Scientist: The target is a YtkA-like domain-containing protein from Oceanithermus: MRSAALFVTLVLLLAACKPTKAEPLDADVSITPWPPQVRPSLIAVRIPASLDVVSVKVVGDMTHAGMIPVEAEASRDEDGVWRVRDFDLNMRGDWILTVTAKDRQGKKYVKEVRFTIR

The starting nanobody, numbered sequentially rather than by an antibody scheme, is: QVQLVETGGGLVQPGGSLRLSCTASGFDFDFYSMNWVRQAPGKGLEWLSGITGIVGRPYYADSVKGRFTISRDNAKNTLYLQMNSLQPDDTAVYFCAKPSPEYYRLGSLHALDIWGQGTQVTVSS

The two are predicted to dock like this:
């Protein structure tokens, strides 16, 4: 078998072997207003351009019973920042925001942000 | 072409167990939360359970909490529902469903845009 055929096979195998779990996301996540309140809120996610991210999703849930999780895809603004402008922080208590970014190759990166709404 | 296919339904006696599977294709499965919904004969749709994408955090309606377990295998693009302690009231067609891409509040039936064909579960003595 020629070396070129081996290289093509290896590349195809690497492209087909997408990660089944996410790597940590190197991002700065902010919530406005701060301190957080029960109201529609701005979530801003700043990601290094080197990650070549094409999609960002924000999932908000709580560690307590009776919660209703919220999920929204963020939009990339002209300044390069990913935003959800009316994210529904809908209950008092302990929250976890899970931010998932996807790059052009479909690789996923995750960051969790914990906070409390009093 | 987005597609969801449920399998694993059947006839079971009260107190029994079943495991449903939902195989997904045509979309980036682990980027979306996934949901189980059922429809009993002559009744409306009832949201049962949802699970977030990459992290896989599960949520349950009160009617099934403690008896049903949702899970996903992102490497196989497959969603599961383990159903234990089944009772006649659990008789229904069971669907898996994917939310629309932009905004989804878990438990919202109207925000689910792609549905499977359903699989029948019958609990009878």
């Amino acid at each position: 078998m020629r070396s070129a055929a081996l290289f093509v096979t290896l590349v195809l195998l690497l492209a087909a072997c997408k990660p089944t779990k996410a790597e940590p996301l190197d991002a700065d996540v902010s919530i406005t207003p701060w301190p957080p309140q029960v109201r529609p809120s701005l979530i801003a996610v700043r990601i290094p351009a080197s990650l070549d991210v094409v999609s960002v999703k924000v999932v908000g849930d709580m560690t307590h019973a009776g919660m209703i999780p919220v999920e929204a895809e963020a939009s990339r603004d002209e300044d390069g920042v990913w935003r959800v402008r009316d994210f529904d922080l809908n209950m008092r208590g302990d929250w976890i925001l899970t931010v998932t970014a996807k790059d052009r190759q479909g690789k996923k990166y995750v960051k969790e942000v914990r906070f409390t709404i009093r | 072409q987005v597609q969801l296919v449920e399998t694993g339904g059947g006839l079971v006696q009260p107190g029994g167990s079943l495991r449903l599977s939902c195989t997904a294709s045509g979309f980036d499965f682990d980027f979306y939360s996934m949901n189980w919904v059922r429809q009993a004969p002559g009744k409306g749709l009832e949201w049962l359970s949802g699970i977030t994408g990459i992290v896989g955090r599960p949520y349950y309606a009160d009617s099934v909490k403690g008896r049903f377990t949702i899970s996903r295998d992102n490497a196989k693009n497959t969603l599961y529902l383990q159903m234990n302690s089944l009772q006649p009231d659990d008789t229904a067609v069971y669907f898996c469903a994917k939310p629309s891409p932009e905004y989804y509040r878990l438990g919202s039936l109207h925000a689910l845009d792609i549905w499977g064909q359903g699989t029948q579960v019958t609990v009878s003595s």

Colleague: All structures and outcomes here are computed predictions, with nothing measured at the bench.

Scientist: What does S33L do in the binder's CDR1?

Colleague: It ranks lower than the starting design, which remains the current lead. Serine hydrogen-bonds to target E71, whereas leucine can do so only through its backbone. A small hydroxyl probably suits this acidic neighbour better than a hydrocarbon branch.

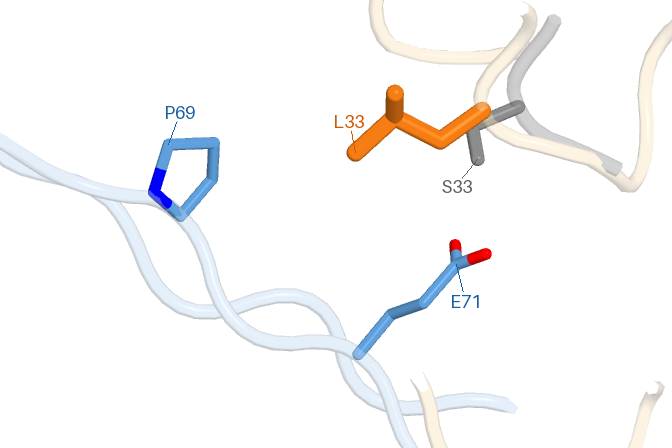
S33L near target P69 and E71, with the old side chain gray, the new one orange and target residues blue. Each close-up shows one of several predicted models, with close polar atoms joined by dashes; some don't hold up in repeat predictions, and the text doesn't count them.

Scientist: What about T52W/Y104L, in CDR2 and CDR3?

Colleague: Predicted binding is far weaker. Binder T52 grazes target V59, and binder Y104 pairs its backbone with target E71, but neither replacement can be placed reliably. Tryptophan may be too bulky against the target's strands, though the two mutations cannot be judged separately.

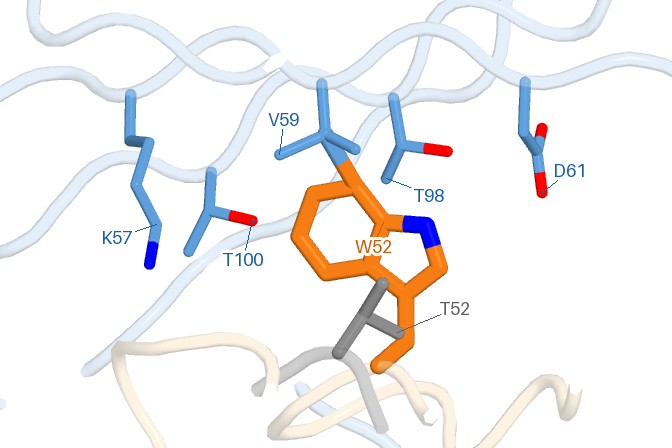
T52W with target K57, V59, D61, T98 and T100.

Scientist: And F31Q in CDR1?

Colleague: That ranks far worse. The phenylalanine lies against target S55, K57, T100 and K108, and its backbone hydrogen-bonds to K57. With glutamine, no dependable binding arrangement emerges. Lysines have long hydrocarbon stems, so this polar-looking patch likely rewards a broad aromatic face.

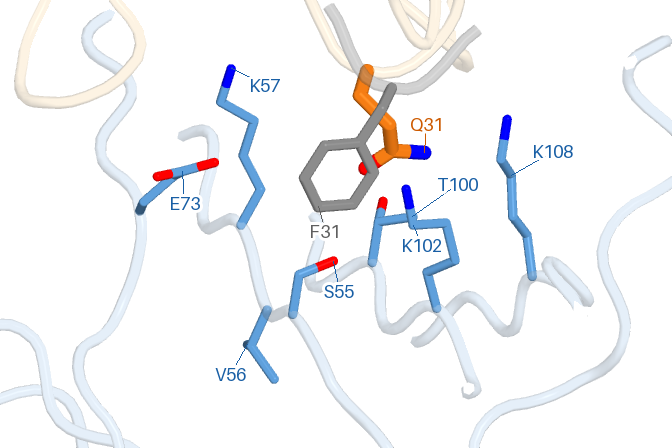
F31Q among target S55, K57, T100 and K108.

Scientist: How does Y104R/L106G fare in CDR3?

Colleague: It ranks higher and becomes the current lead. The old residues form backbone hydrogen bonds with target E71 and P69, while the new ones only skim the surface around target V70. Elsewhere, binder framework residue W47 gains packing against target G66 and M67, and binder R57 shifts its packing from target D61 to I96. Glycine's flexibility may let the nanobody settle differently, but neither mutation can take sole credit.

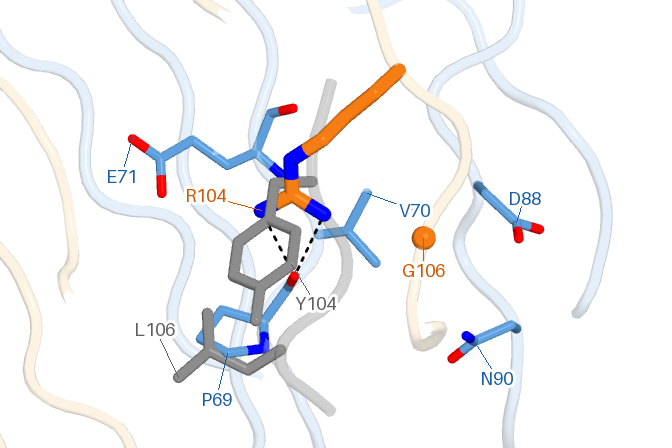
Y104R/L106G near target P69, V70, E71, D88 and N90, with the old binder overlaid on the new pose.

Scientist: On that background, what comes of L109I in CDR3?

Colleague: The ranking is essentially unchanged, so leucine stays. It rests against target I68, which isoleucine only brushes. Both are hydrophobic and equal in size, and the looser contact seems to cost little.

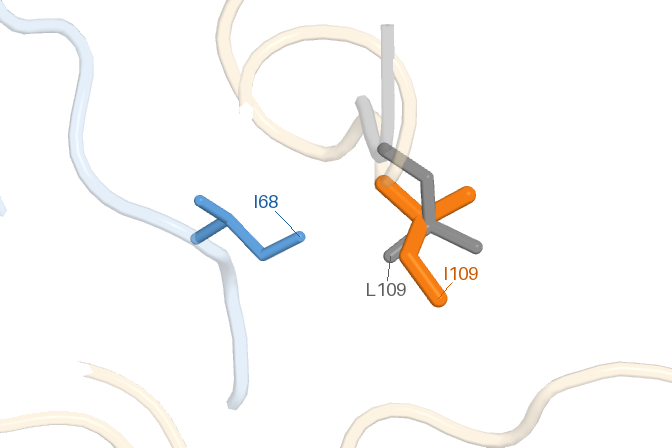
L109I beside target I68.

Scientist: What happens with Y32W/R105W, in CDR1 and CDR3?

Colleague: The mutant underperforms the current lead in silico by a wide margin. Glancing contacts become closer packing, binder W32 against target K57 and binder W105 against target D88. Those gains don't explain the drop, although removing a positive charge near D88 might contribute.

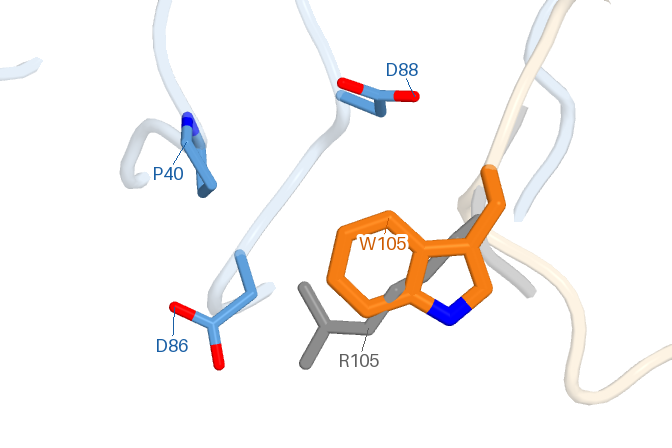
R105W with target P40, D86 and D88.

Scientist: And S33K in CDR1?

Colleague: It ranks far lower. In the current lead, serine hydrogen-bonds to target E71 through both backbone and side chain, whereas the lysine mutant's placement is uncertain. Lysine would complement the glutamate's charge, so the likelier problem is a lack of room.

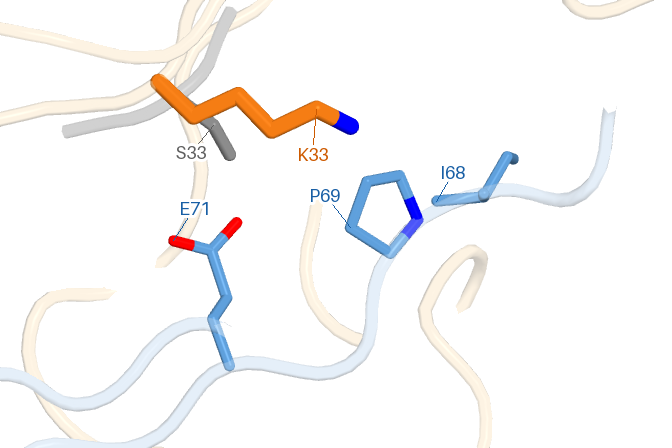
S33K near target I68, P69 and E71.

Scientist: What does T52V do in CDR2?

Colleague: Predicted binding is stronger, and the mutation joins Y104R/L106G in the current lead. Threonine makes only faint contact with target V59 and D61, while valine sits against target T98. Exchanging a hydroxyl for a methyl keeps the shape, and probably improves packing while sparing the cost of burying a polar group.

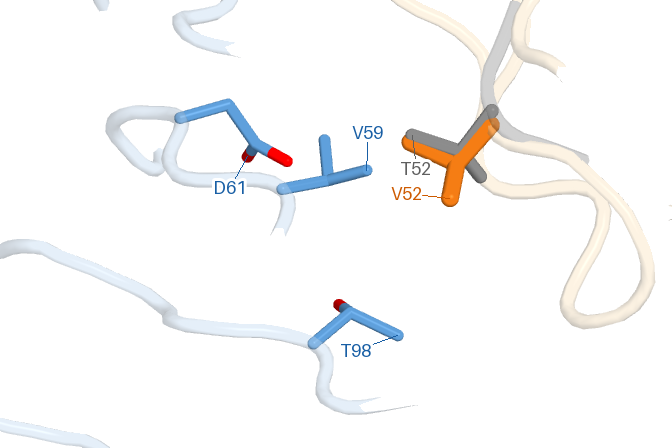
T52V with target V59, D61 and T98.

Scientist: How about Y32E/R105H, in CDR1 and CDR3?

Colleague: This pair ranks worse. Binder E32 forms a salt bridge with target K57, which tyrosine hardly reaches, but also sits near the negative charge of target E71. Binder H105 gives up the arginine's salt bridge to target D88, and binder S33 loses its backbone bond to E71. These costs plausibly outweigh the new bridge and some added CDR2 packing.

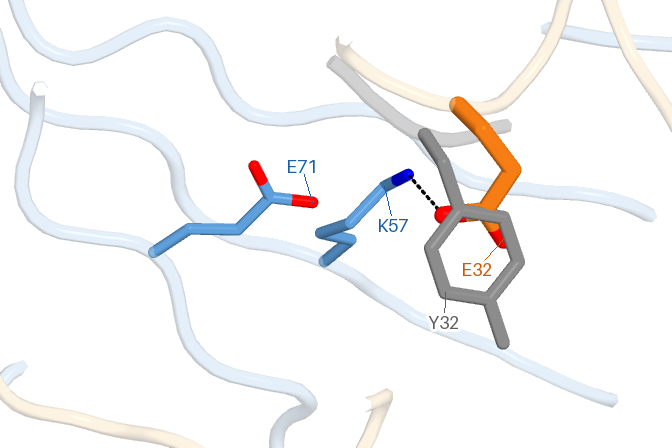
Y32E beside target K57 and E71.

Scientist: What is the effect of V55R in CDR2?

Colleague: Predicted binding is much weaker. Arginine keeps valine's contact with target V110 and adds a salt bridge to target E112, so the contacts offer no clear cause. One possibility is competition with binder R57, which already pairs with E112.

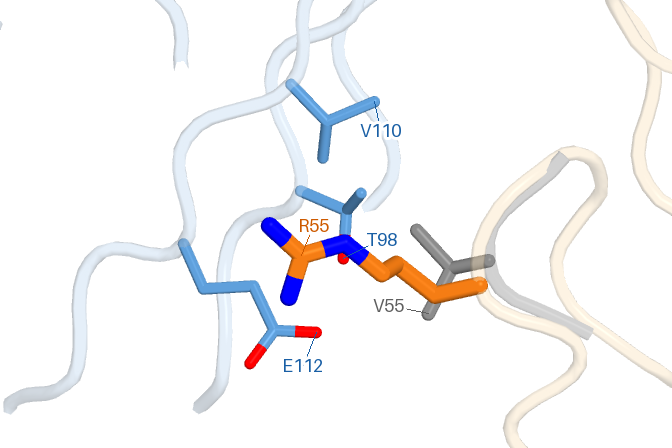
V55R near target T98, V110 and E112.

Scientist: And D30Q in CDR1?

Colleague: It ranks far lower than the current lead. Aspartate forms a salt bridge with target K108, whereas neutral glutamine merely leans against it. Binder Y32 and I54 gain some packing, but that apparently cannot replace the charge pair.

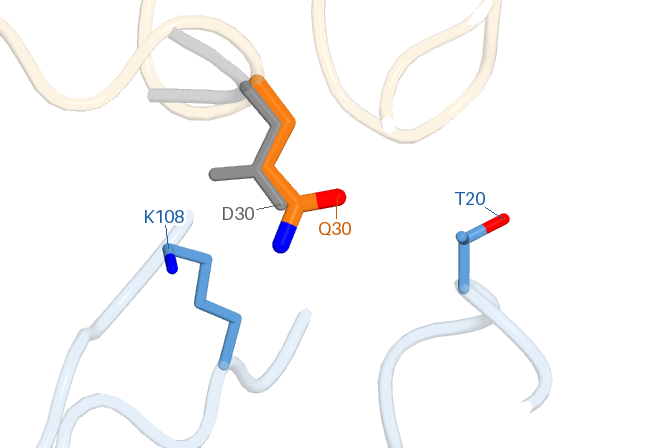
D30Q with target T20 and K108.

Scientist: Where does R57Q/R104N land, in CDR2 and CDR3?

Colleague: Far lower in the ranking. Binder R57 forms salt bridges with target D61 and E112, hydrogen-bonds to T98 and lies along I96. Glutamine retains only a trace of the I96 contact. Binder N104 engages more than the arginine it replaces, bonding to the backbone of target E71 and contacting A72. Losing the R57 network is therefore the likelier cause, though the pair doesn't isolate it.

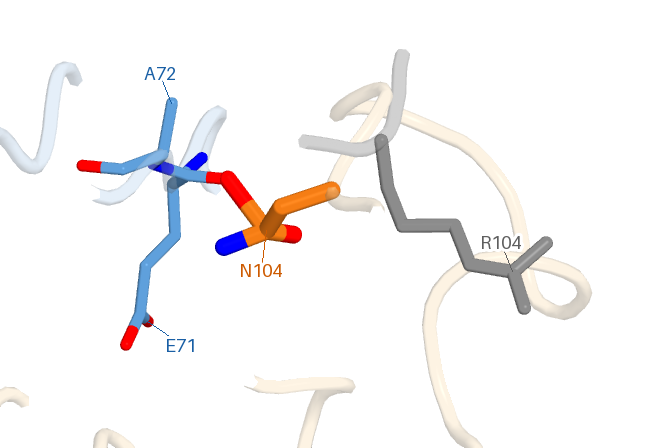
R104N beside target E71 and A72.

Scientist: What about S108I in CDR3?

Colleague: It underperforms heavily in silico. Isoleucine presses against target I68, which serine only grazes. However, binder W47 loses target G66 and M67, and binder F31 loses its backbone bond to target K57. The extra bulk may shift the whole nanobody, gaining a local contact at the expense of others.

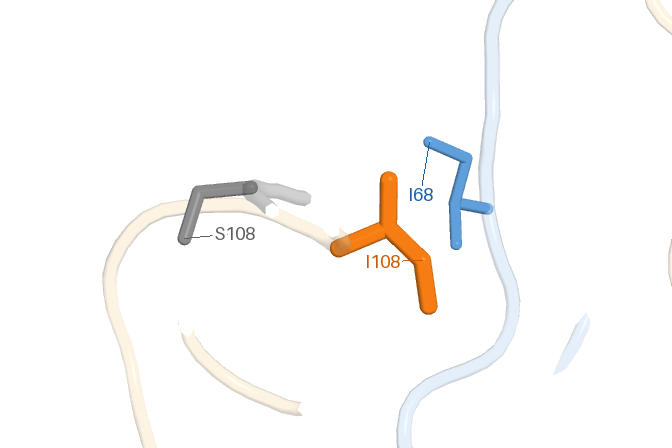
S108I next to target I68.

Scientist: How does Y32R in CDR1 compare?

Colleague: It ranks much worse. Tyrosine sits lightly by target K57 and E71, while arginine forms salt bridges with target E71 and E73. The contacts don't account for the result. In general, though, a salt bridge need not repay the cost of stripping water from its charges.

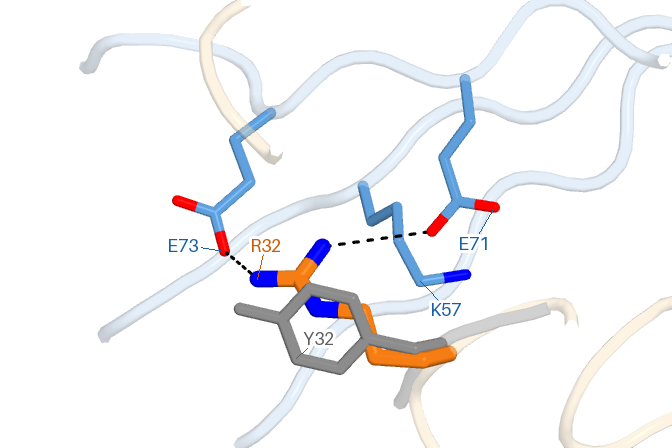
Y32R with target K57, E71 and E73.

Scientist: And R104L/G107A in CDR3?

Colleague: Predicted binding is about the same, so the current lead stands. Binder R104's marginal contacts disappear, as does binder G107's backbone hydrogen bond with target I68. Meanwhile binder Y103 meets target V70 and binder R105 meets target P40, suggesting that the loop compensates by rearranging.

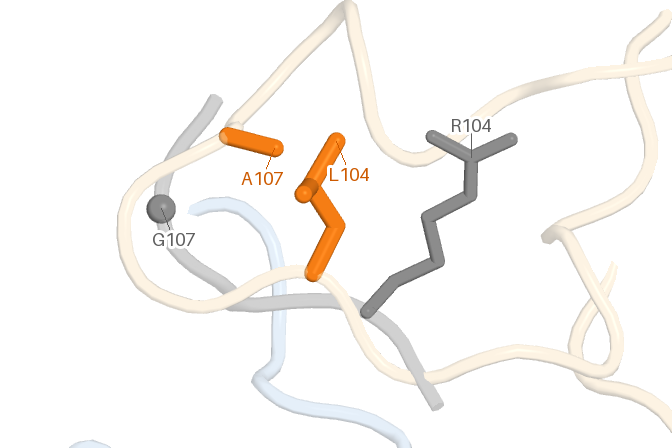
R104L/G107A, with the old binder overlaid on the new pose and no target residue near enough to draw.

Scientist: What does S33T/V55L do, in CDR1 and CDR2?

Colleague: The mutant ranks lower. Threonine preserves serine's hydrogen bonds to target E71, and leucine extends valine's packing from target V110 to E112, but binder W47 loses contact with target G66. Even modest enlargement may disturb the fit, though which mutation matters is unclear.

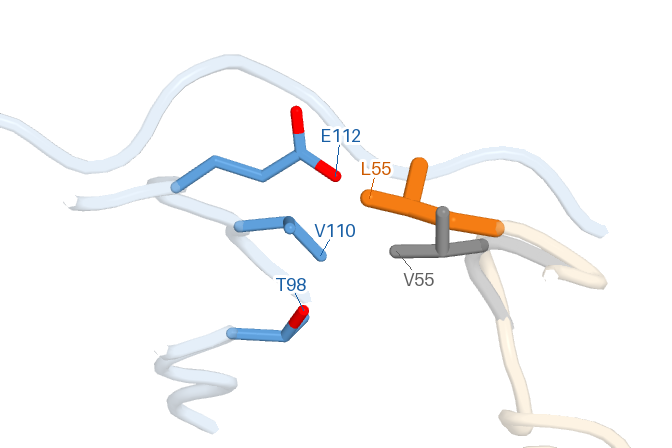
V55L near target T98, V110 and E112.

Scientist: And Y59M in CDR2?

Colleague: It outperforms the current lead in silico and is kept. On this background tyrosine rests on target P69, while methionine reaches target D61 and M67 as well. Binder V52 also gains packing against target V59. A flexible, nonpolar chain probably follows this target loop better than a rigid ring.

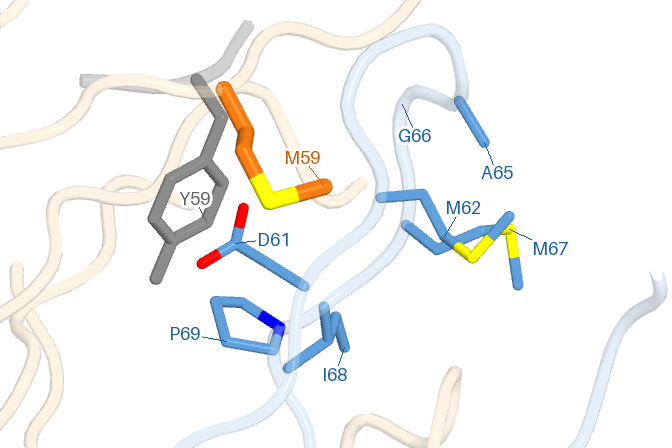
Y59M among target D61, M67, P69 and their neighbours.

Scientist: Which design is best overall?

Colleague: The one carrying T52V/Y59M/Y104R/L106G. It ranks far higher than the start, and its interface is predicted with confidence: QVQLVETGGGLVQPGGSLRLSCTASGFDFDFYSMNWVRQAPGKGLEWLSGIVGIVGRPMYADSVKGRFTISRDNAKNTLYLQMNSLQPDDTAVYFCAKPSPEYRRGGSLHALDIWGQGTQVTVSS

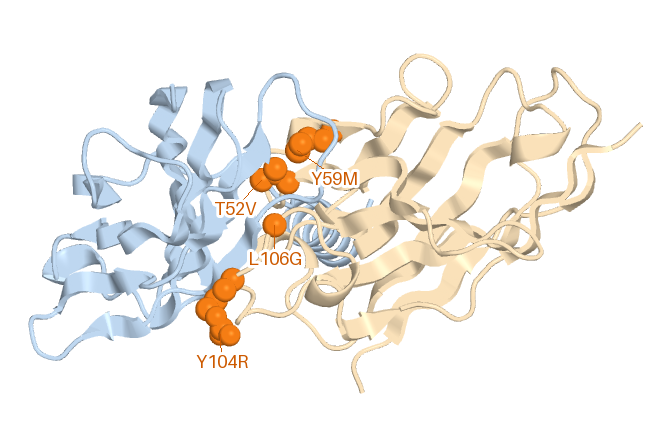
The whole final complex, with the target pale blue, the binder pale orange and the side chains of T52V/Y59M/Y104R/L106G as orange spheres.

Scientist: So what does this target want from a binder?

Colleague: In CDR1, the predictions favor acidic D28 and D30 facing the target's K102 and K108 patch, aromatic F31 across target K57 and T100, and small, hydroxyl-bearing S33 at target E71. In CDR2, they favor positively charged R57 bridging target D61 and E112, compact hydrophobic V52 and V55 against the strands, and pliable M59 by target M67 and P69. Framework W47 covers target G66 to I68, a contact that appears with the binder's R104/G106 pair. CDR3 contributes backbone hydrogen bonds, from P101 to target E73 and from G106 to target D88, and tolerates some variation at 104, 107 and 109.

The predictions argue against removing the binder's charge at 30 or its ring at 31, and against enlarging 33, 55 or 108. Paired mutants also cast doubt on tryptophan at 52 and on losing R57 or R105, and every mutant replacing Y32 ranks lower. Above all, they favor preserving the overall fit, since an added salt bridge or packing contact often comes with weaker predicted binding.